The binder covers a patch of a Bacteroidota thioredoxin where an exposed tryptophan, beside the redox-active cysteines, meets an acidic stretch and a loop with accessible backbone groups. Every structure here is a model, and the effect of each edit on binding is judged by computation rather than measured.

Target sequence: MTQVTDSNYKEILSANAVCMFDFSATWCGPCKKLAPIVEEVAKEYEGRAFVGKVDVDDSPEFTDLVGVRNVPTVVFYKNGELQADRLIGASDKSALTAKLNALL

Starting binder: QRYRYEFRLGPDDYIYILKNGEPTFEGDAAAILKDDKKFAELMERVRVEILADDEGIEEDPDEFQQRLWRIFRRLRRQ

Predicted complex (target, then binder):
């Protein structure tokens, strides 16, 4: 799964109409549980949506721009615009795919 | 009786994490703020301390870690 960083997020947003970003941290237990689910979604939506992971400690600029205050937080972009709906805390795969399908 | 974990910032950016008023961790905030590995180690140590509490009333380690992370982000911007 692609690492999204302060140095590449703008290019990713410009290249992909629909994006899902999993904001996480290495010290975060619930983040570790969510990660394999996000990887399943990434594989399932390959070619239709960009799915990537942001480390909030490594990429503070993008984290601050999005306004992430808790990890894990999953956010969505459509045509370069941050979507108001986000998933905070533990989520299952159906919650992630429902949000993506609504944007496709 | 509850156990209560607190975070305090002392003079010269020295930090304390307290369990019922007694220090369980102390250190130089500047060193921790400059090194993500040291920050991750602090977060994991705090999680272990909360989980080892044997009194039956525990802080939620995920919520305490979120609070610490938000505080450190604010300090990092100063």

In the starting design, which is the first baseline, binder helix 3 runs past target Pro30, Trp27, the Val68–Val71 loop and Asp64. Binder helix 2 lies against target Trp27 and Asp57.

## Step 1: D36K/R73Q

D36K/R73Q is predicted to stabilize the complex. Binder Asp36 sat against target Asp57, acid beside acid; Lys36 keeps that contact and forms salt bridges with target Asp55 and Asp58. Binder Gln73 trades the arginine's salt bridge with target Asp64 for a hydrogen bond to the backbone of target Val68. Better charge matching is a plausible cause, though the edits are not separated. Both enter the baseline.

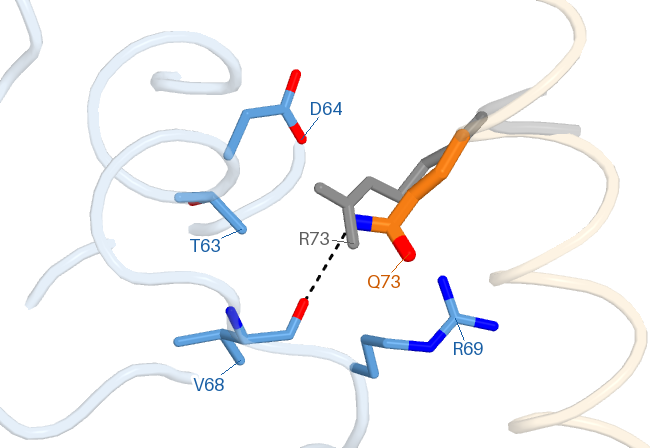
R73Q near target Asp64 and Val68, with the old side chain gray, the new one orange and target residues blue. Throughout, dashed lines are the polar contacts of just the one model drawn; some don't hold up in repeat predictions, and the text doesn't count them.

## Step 2: Q73H/R77H

With Q73H/R77H, predicted binding is essentially unchanged. Binder His73 leaves the target Val68 backbone to touch target Pro60 and hydrogen-bond with Asp64. Binder His77 rests on that proline, giving up its salt bridge to Asp64, while binder Arg76 gains one with target Asp57. Gains and losses seem to cancel, and the baseline stays.

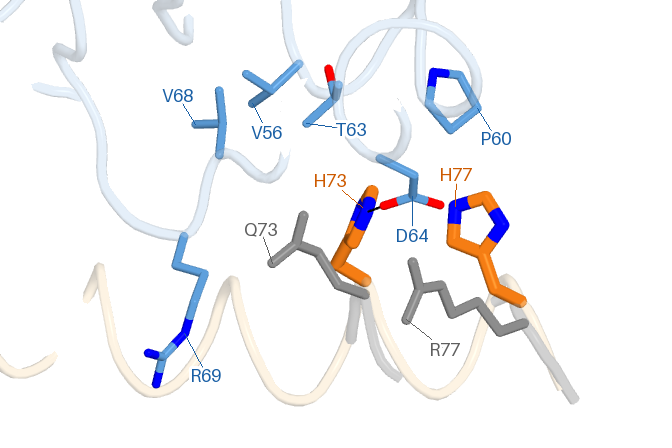
Q73H/R77H with target Pro60, Asp64 and Val68.

## Step 3: A40S/R76Y

The modelled interface deteriorates sharply with A40S/R76Y. Binder Ser40 only grazes the target, as the alanine did, and Tyr76 loses the arginine's contact with target Pro60. These small changes do not explain so large a drop. Neither edit is kept.

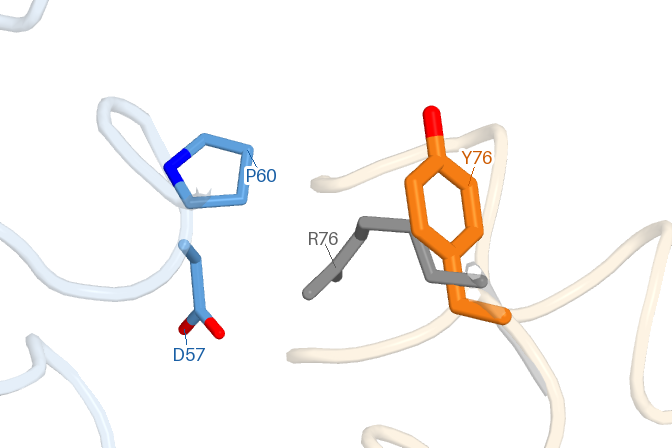
R76Y beside target Asp57 and Pro60.

## Step 4: R70S/R77H

R70S/R77H is predicted to be very damaging and is dropped. Binder Arg70 hydrogen-bonded to the backbone of target Arg69 and to target Asn70; serine makes no lasting contact. Binder His77 holds target Asp64 by a hydrogen bond instead of a salt bridge, and the binder shifts, losing other loop contacts. Since His77 was tolerated in step 2, Ser70 is the likelier cause.

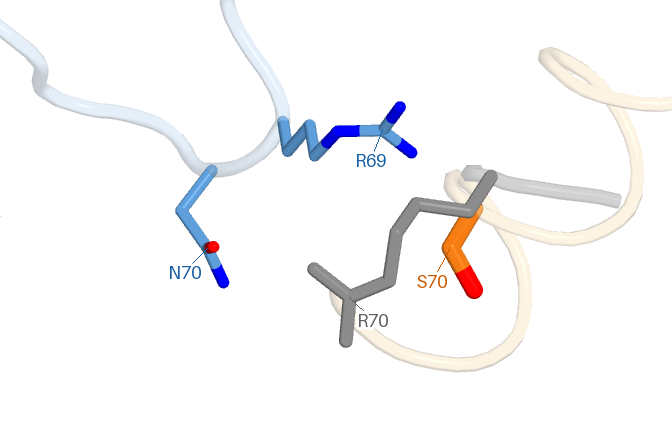
R70S opposite target Arg69 and Asn70.

## Step 5: F39S/R70K/R76M

F39S/R70K/R76M is predicted to diminish binding severely, and the model cannot place the binder reliably. Serine removes the binder ring that lay against target Trp27 and Asp57. At binder position 70, lysine keeps the charge but lacks arginine's branched hydrogen-bonding tip, while Met76 replaces the residue touching target Pro60. Any of these could contribute, and all are discarded.

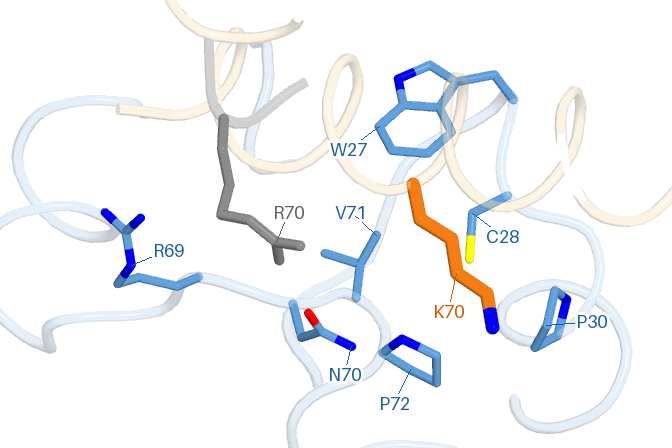
R70K near target Arg69 and Asn70, with the variant overlaid on the earlier design's pose.

## Step 6: M43R/D62M/Q66L

M43R/D62M/Q66L is predicted to destabilize the complex greatly, leaving its arrangement uncertain. In the baseline, which stands, binder Met43 touches target Trp27, binder Asp62 touches target Pro30, and binder Gln66 bonds to the backbone of target Val71. A leucine side chain cannot make that hydrogen bond, which may be part of the cost.

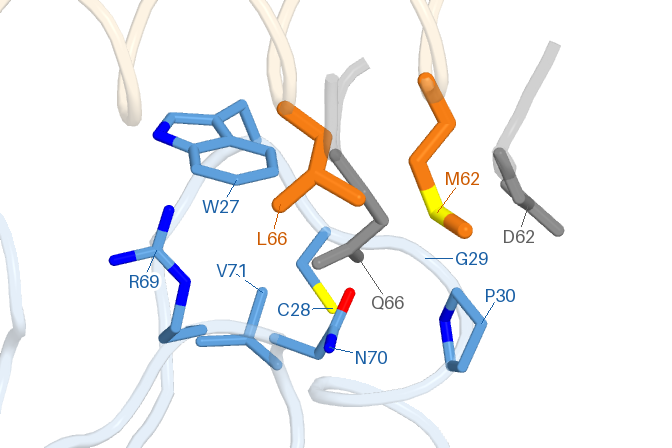
Q66L/D62M with target Trp27, Pro30, Asn70 and Val71.

## Step 7: M43E/R47K/R77P

Under M43E/R47K/R77P the modelled interface deteriorates badly, and no dependable placement emerges. Glutamate puts a charge where binder Met43 met target Trp27, while Lys47 alters a residue that only brushed target Gly29. Binder Pro77 cannot pair with target Asp64 and may disturb the end of its helix. The set is rejected.

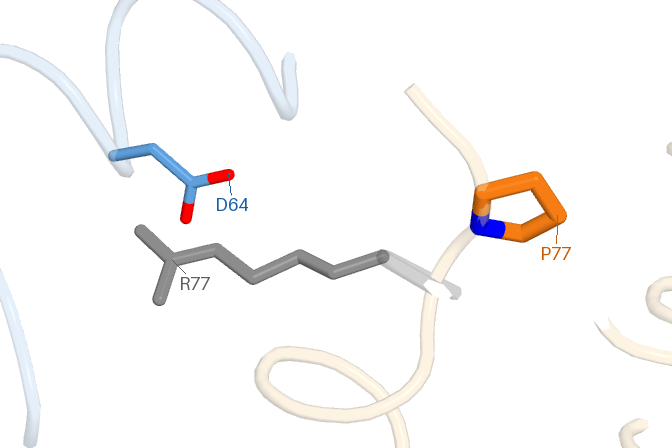
R77P next to target Asp64.

## Step 8: A40Q/Q66N/W69F

A40Q/Q66N/W69F is predicted to boost binding. Where alanine hardly reached the target, binder Gln40 lies against target Trp27 and hydrogen-bonds to Asp57. The shorter binder Asn66 retains the bond to the target Val71 backbone. Binder Phe69 loses the tryptophan's bond to target Asp57 and some peripheral contacts, but still meets target Trp27, Val56 and Arg69. Binder Glu44 also reaches target Trp27, although Lys36 lets go of target Asp55.

Gln40 may be taking over the tryptophan's polar role while a smaller ring fills the hydrophobic site. The three edits join the baseline together.

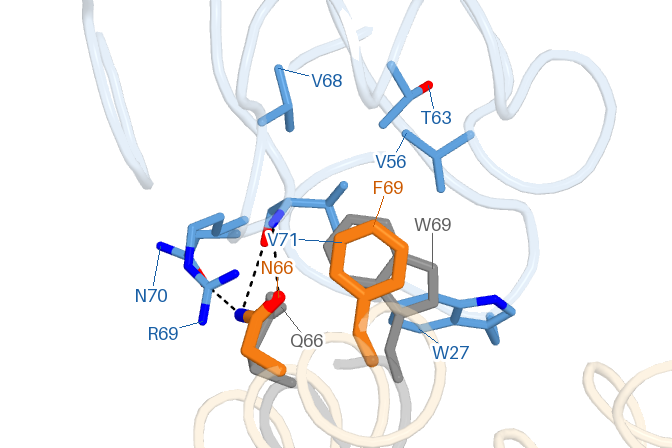
W69F/Q66N among target Trp27, Val56, Arg69, Asn70 and Val71.

## Step 9: F39L/D53A

F39L/D53A is predicted to be damaging. Binder Leu39 still touches target Asp57 but no longer Trp27, and binder position 53 stays off the interface. Binder Gln40 also loses its hydrogen bond, and Glu44 its contact with target Trp27. Leucine may be a poorer match for the indole than a flat ring, and the baseline is unchanged.

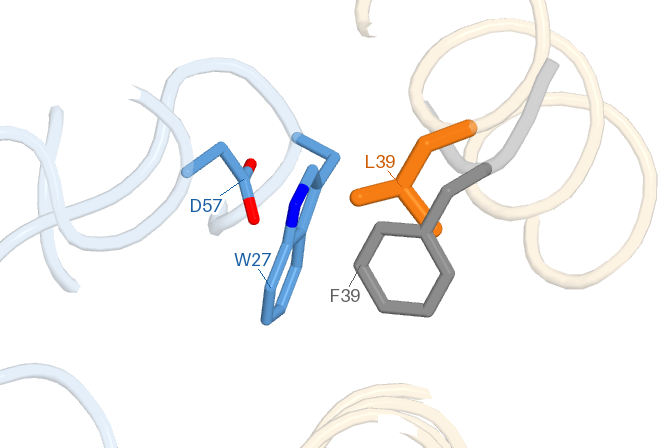
F39L with target Trp27 and Asp57.

## Step 10: M43L/F69W/Q73R

Predicted binding diminishes with M43L/F69W/Q73R, which is not adopted. Binder Leu43 still touches target Trp27, binder Trp69 regains its bond to target Asp57, and binder Arg73 adds a salt bridge with target Asp64. However, binder Phe39 loses both its target partners, perhaps crowded by the larger ring. Extra contacts at the edited positions need not improve the whole interface.

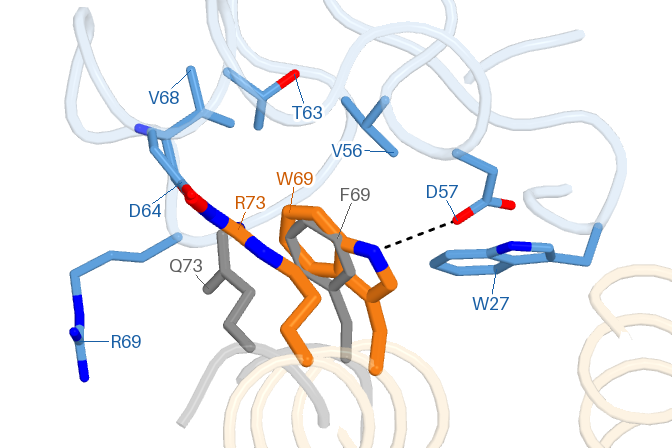
F69W/Q73R with target Trp27, Asp57, Asp64 and Val68.

## Step 11: F39E/F69A

F39E/F69A is predicted to destabilize the complex drastically, with no trustworthy bound arrangement. Both binder rings that touched target Trp27 are gone, and binder Glu39 would bring an acid close to target Asp57. Lost hydrophobic burial and charge repulsion are likely reasons. The baseline keeps its phenylalanines.

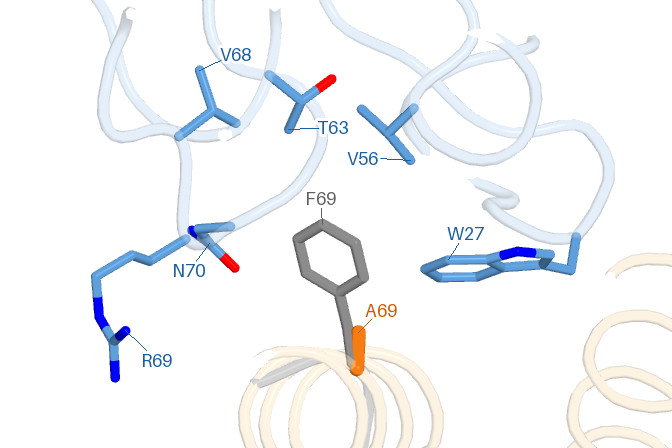
F69A by target Trp27, Val56 and Arg69, with the variant overlaid on the earlier design's pose.

## Step 12: Q40H/Q65Y

The modelled interface deteriorates greatly with Q40H/Q65Y, and the binder's position becomes uncertain. Both binder glutamines touched target Trp27, with Gln40 bonding to target Asp57 and Gln65 to the Trp27 backbone. Rigid rings may be unable to reproduce that geometry, and neither is retained.

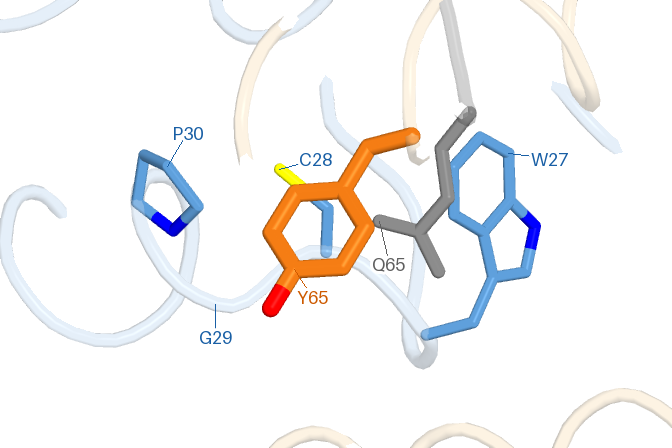
Q65Y beside target Trp27, Gly29 and Pro30.

## Step 13: K36G/R77F

K36G/R77F is predicted to diminish binding. Binder Gly36 gives up the contact with target Asp57 and the salt bridge to Asp58. Binder Phe77 rests on target Pro60 and Asp64 but cannot pair with the acid. The new packing apparently fails to repay the lost charge pairs, so the baseline holds.

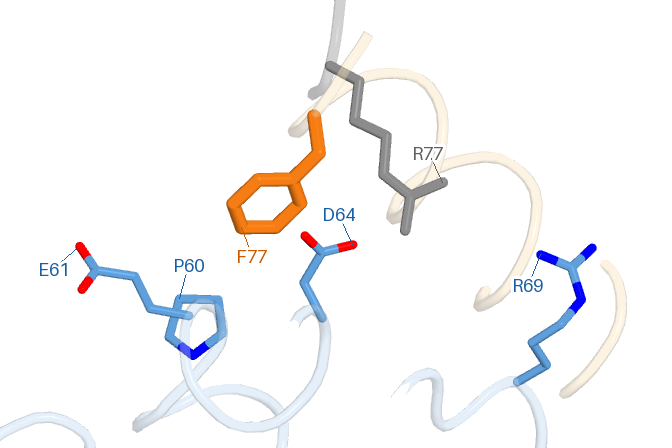
R77F with target Pro60 and Asp64.

## Step 14: Q40R/Q65W/R70E

Q40R/Q65W/R70E is predicted to be highly damaging, and the model settles on no reliable complex. Larger residues replace both binder glutamines at target Trp27. Binder Glu70 might seem a good partner for target Arg69, but its side chain cannot donate the backbone hydrogen bond that arginine supplied. The effects cannot be separated, and all three edits are dropped.

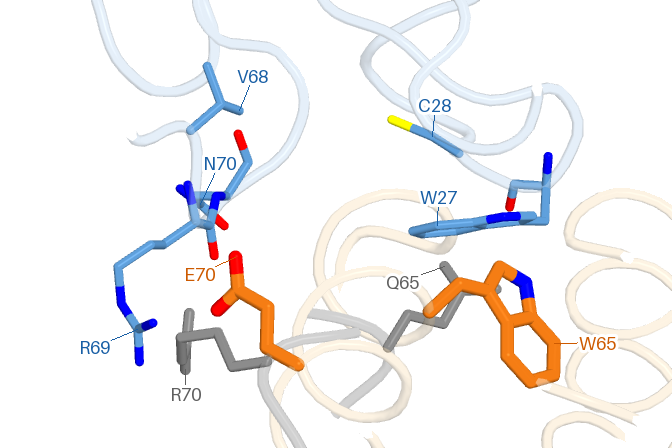
R70E/Q65W near target Trp27 and Arg69, with the variant overlaid on the earlier design's pose.

## Step 15: N66W/R70Q/Q73N

Predicted binding falls steeply with N66W/R70Q/Q73N, and the docking is left in doubt. These binder positions bonded to the backbone of target Val71, Arg69 and Val68, respectively. Added bulk at 66 and shorter reach at 70 and 73 probably break that row of bonds. None carries forward.

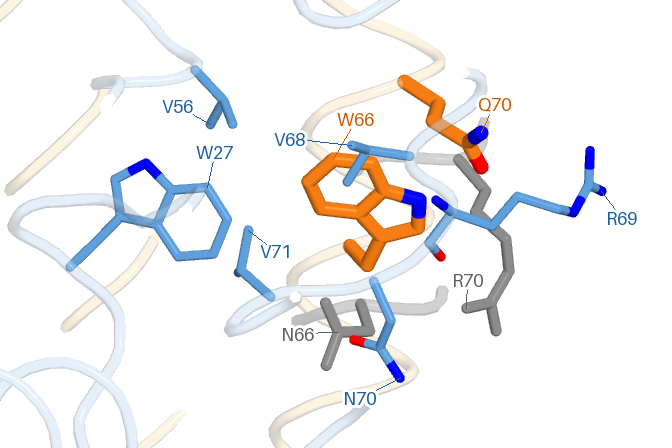
N66W/R70Q along the target loop from Val68 to Val71.

## Step 16: Q40I/Q65V

Q40I/Q65V is predicted to destabilize the complex severely, and no convincing placement is found. Neither branched side chain can hydrogen-bond to target Asp57 or the Trp27 backbone, suggesting that hydrophobic contact alone is insufficient at this pair of positions. The binder keeps both glutamines.

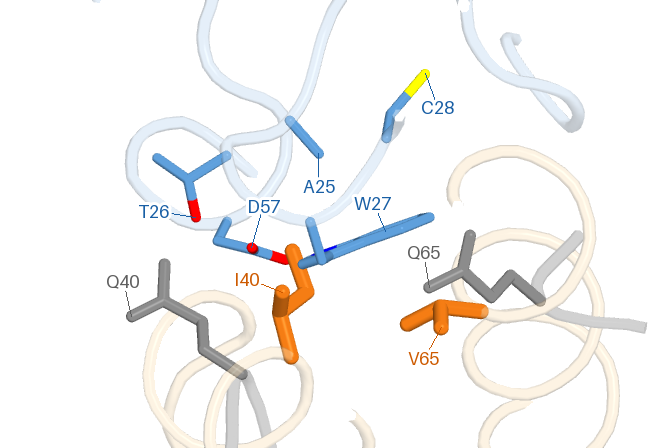
Q40I/Q65V near target Trp27 and Asp57, with the variant overlaid on the earlier design's pose.

## Step 17: D28S/P61A

The modelled interface improves with D28S/P61A. Neither binder position, 28 in a strand or 61 in helix 3, holds a target contact before or after. Nearby, however, binder Glu58 gains a salt bridge with target Lys33. Removing the proline may let the start of the helix adjust, though this is only an inference. Both edits pass into the baseline.

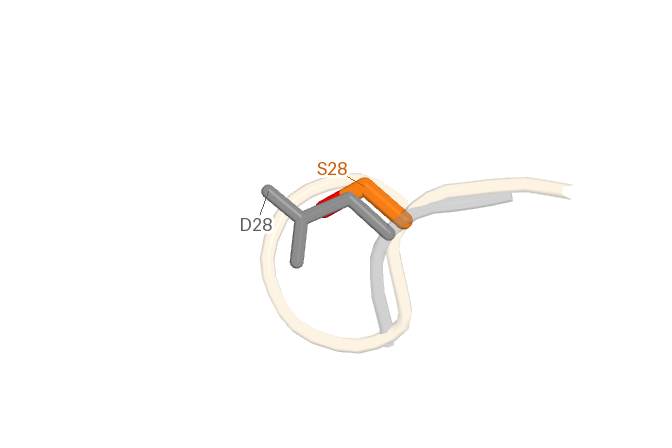
D28S, with no target residue close enough to be drawn.

## Step 18: F39H/R47I

F39H/R47I is predicted to be strongly damaging and is set aside. Binder His39 only skims target Trp27 and Asp57, and Ile47 loses the arginine's faint contacts around target Gly29. Binder Lys36 and Gln40 also lose their contact and hydrogen bond, respectively, with target Asp57, despite new bonds elsewhere. A smaller, more polar ring seems a poor substitute for phenylalanine.

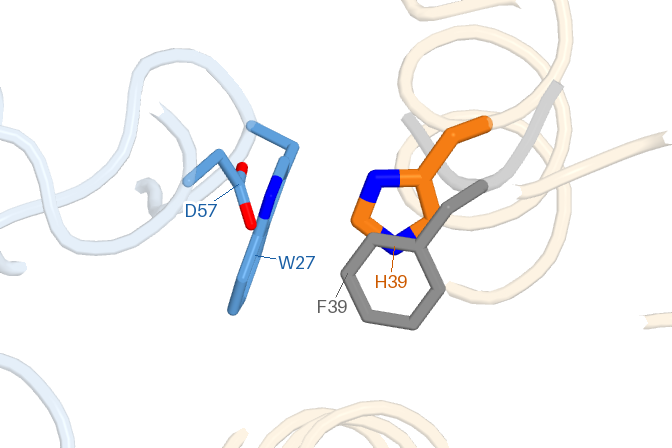
F39H facing target Trp27 and Asp57.

## Step 19: F39G/N66D

With F39G/N66D the modelled interface deteriorates heavily, and the binder cannot be positioned with confidence. Binder Gly39 offers target Trp27 no side chain, while binder Asp66 lacks the amide donor that probably served the target Val71 backbone. The baseline remains.

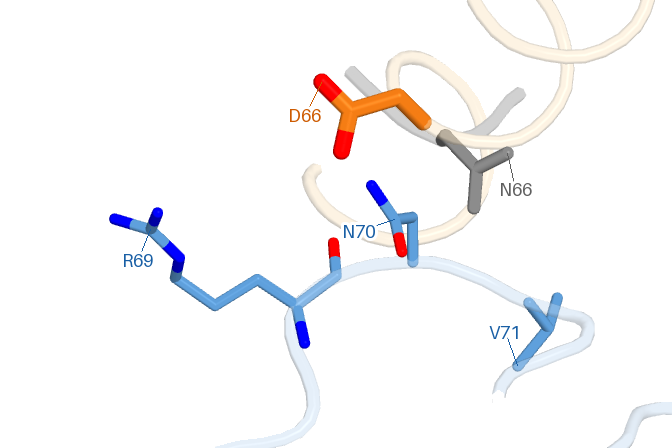
N66D beside target Arg69, Asn70 and Val71.

## What the predictions favor

The best design carries D28S/D36K/A40Q/P61A/Q66N/W69F/R73Q. Its modelled interface is confident and greatly improved over the start.

Final binder: QRYRYEFRLGPDDYIYILKNGEPTFEGSAAAILKDKKKFQELMERVRVEILADDEGIEEDADEFQNRLFRIFQRLRRQ

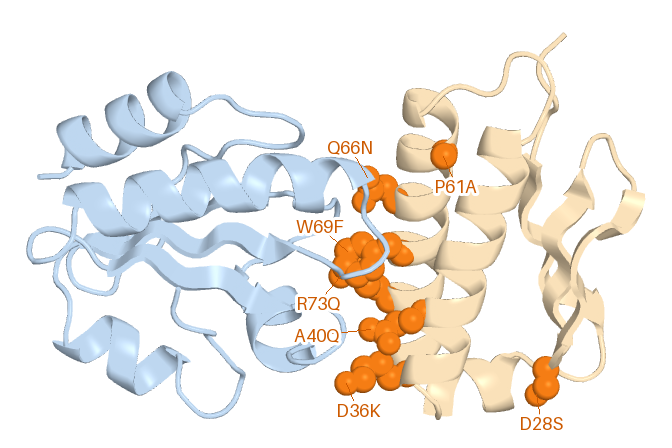
The final complex, with the target pale blue, the binder pale orange and side chains that differ from the start as orange spheres.

Since edits came in groups, single-position preferences remain inferences. The predictions favor surrounding target Trp27 with binder Phe39, Met43 and Phe69, flanked by Gln40 and Gln65, which hydrogen-bond to target Asp57 and the Trp27 backbone. Along the target Val68–Val71 loop, they favor side chains that donate hydrogen bonds: binder Asn66, Arg70 and Gln73. Arg70 is preferred despite the like charge of target Arg69. At the edges, binder Lys36, Arg77 and Glu58 complement target Asp58, Asp64 and Lys33, although the pairing at 77 can be traded for other contacts.

The predictions argue against replacing binder Phe39 or Arg70, exchanging the amides at 40, 65 and 66 for bulky or nonpolar groups, and adding contacts that displace others around target Trp27.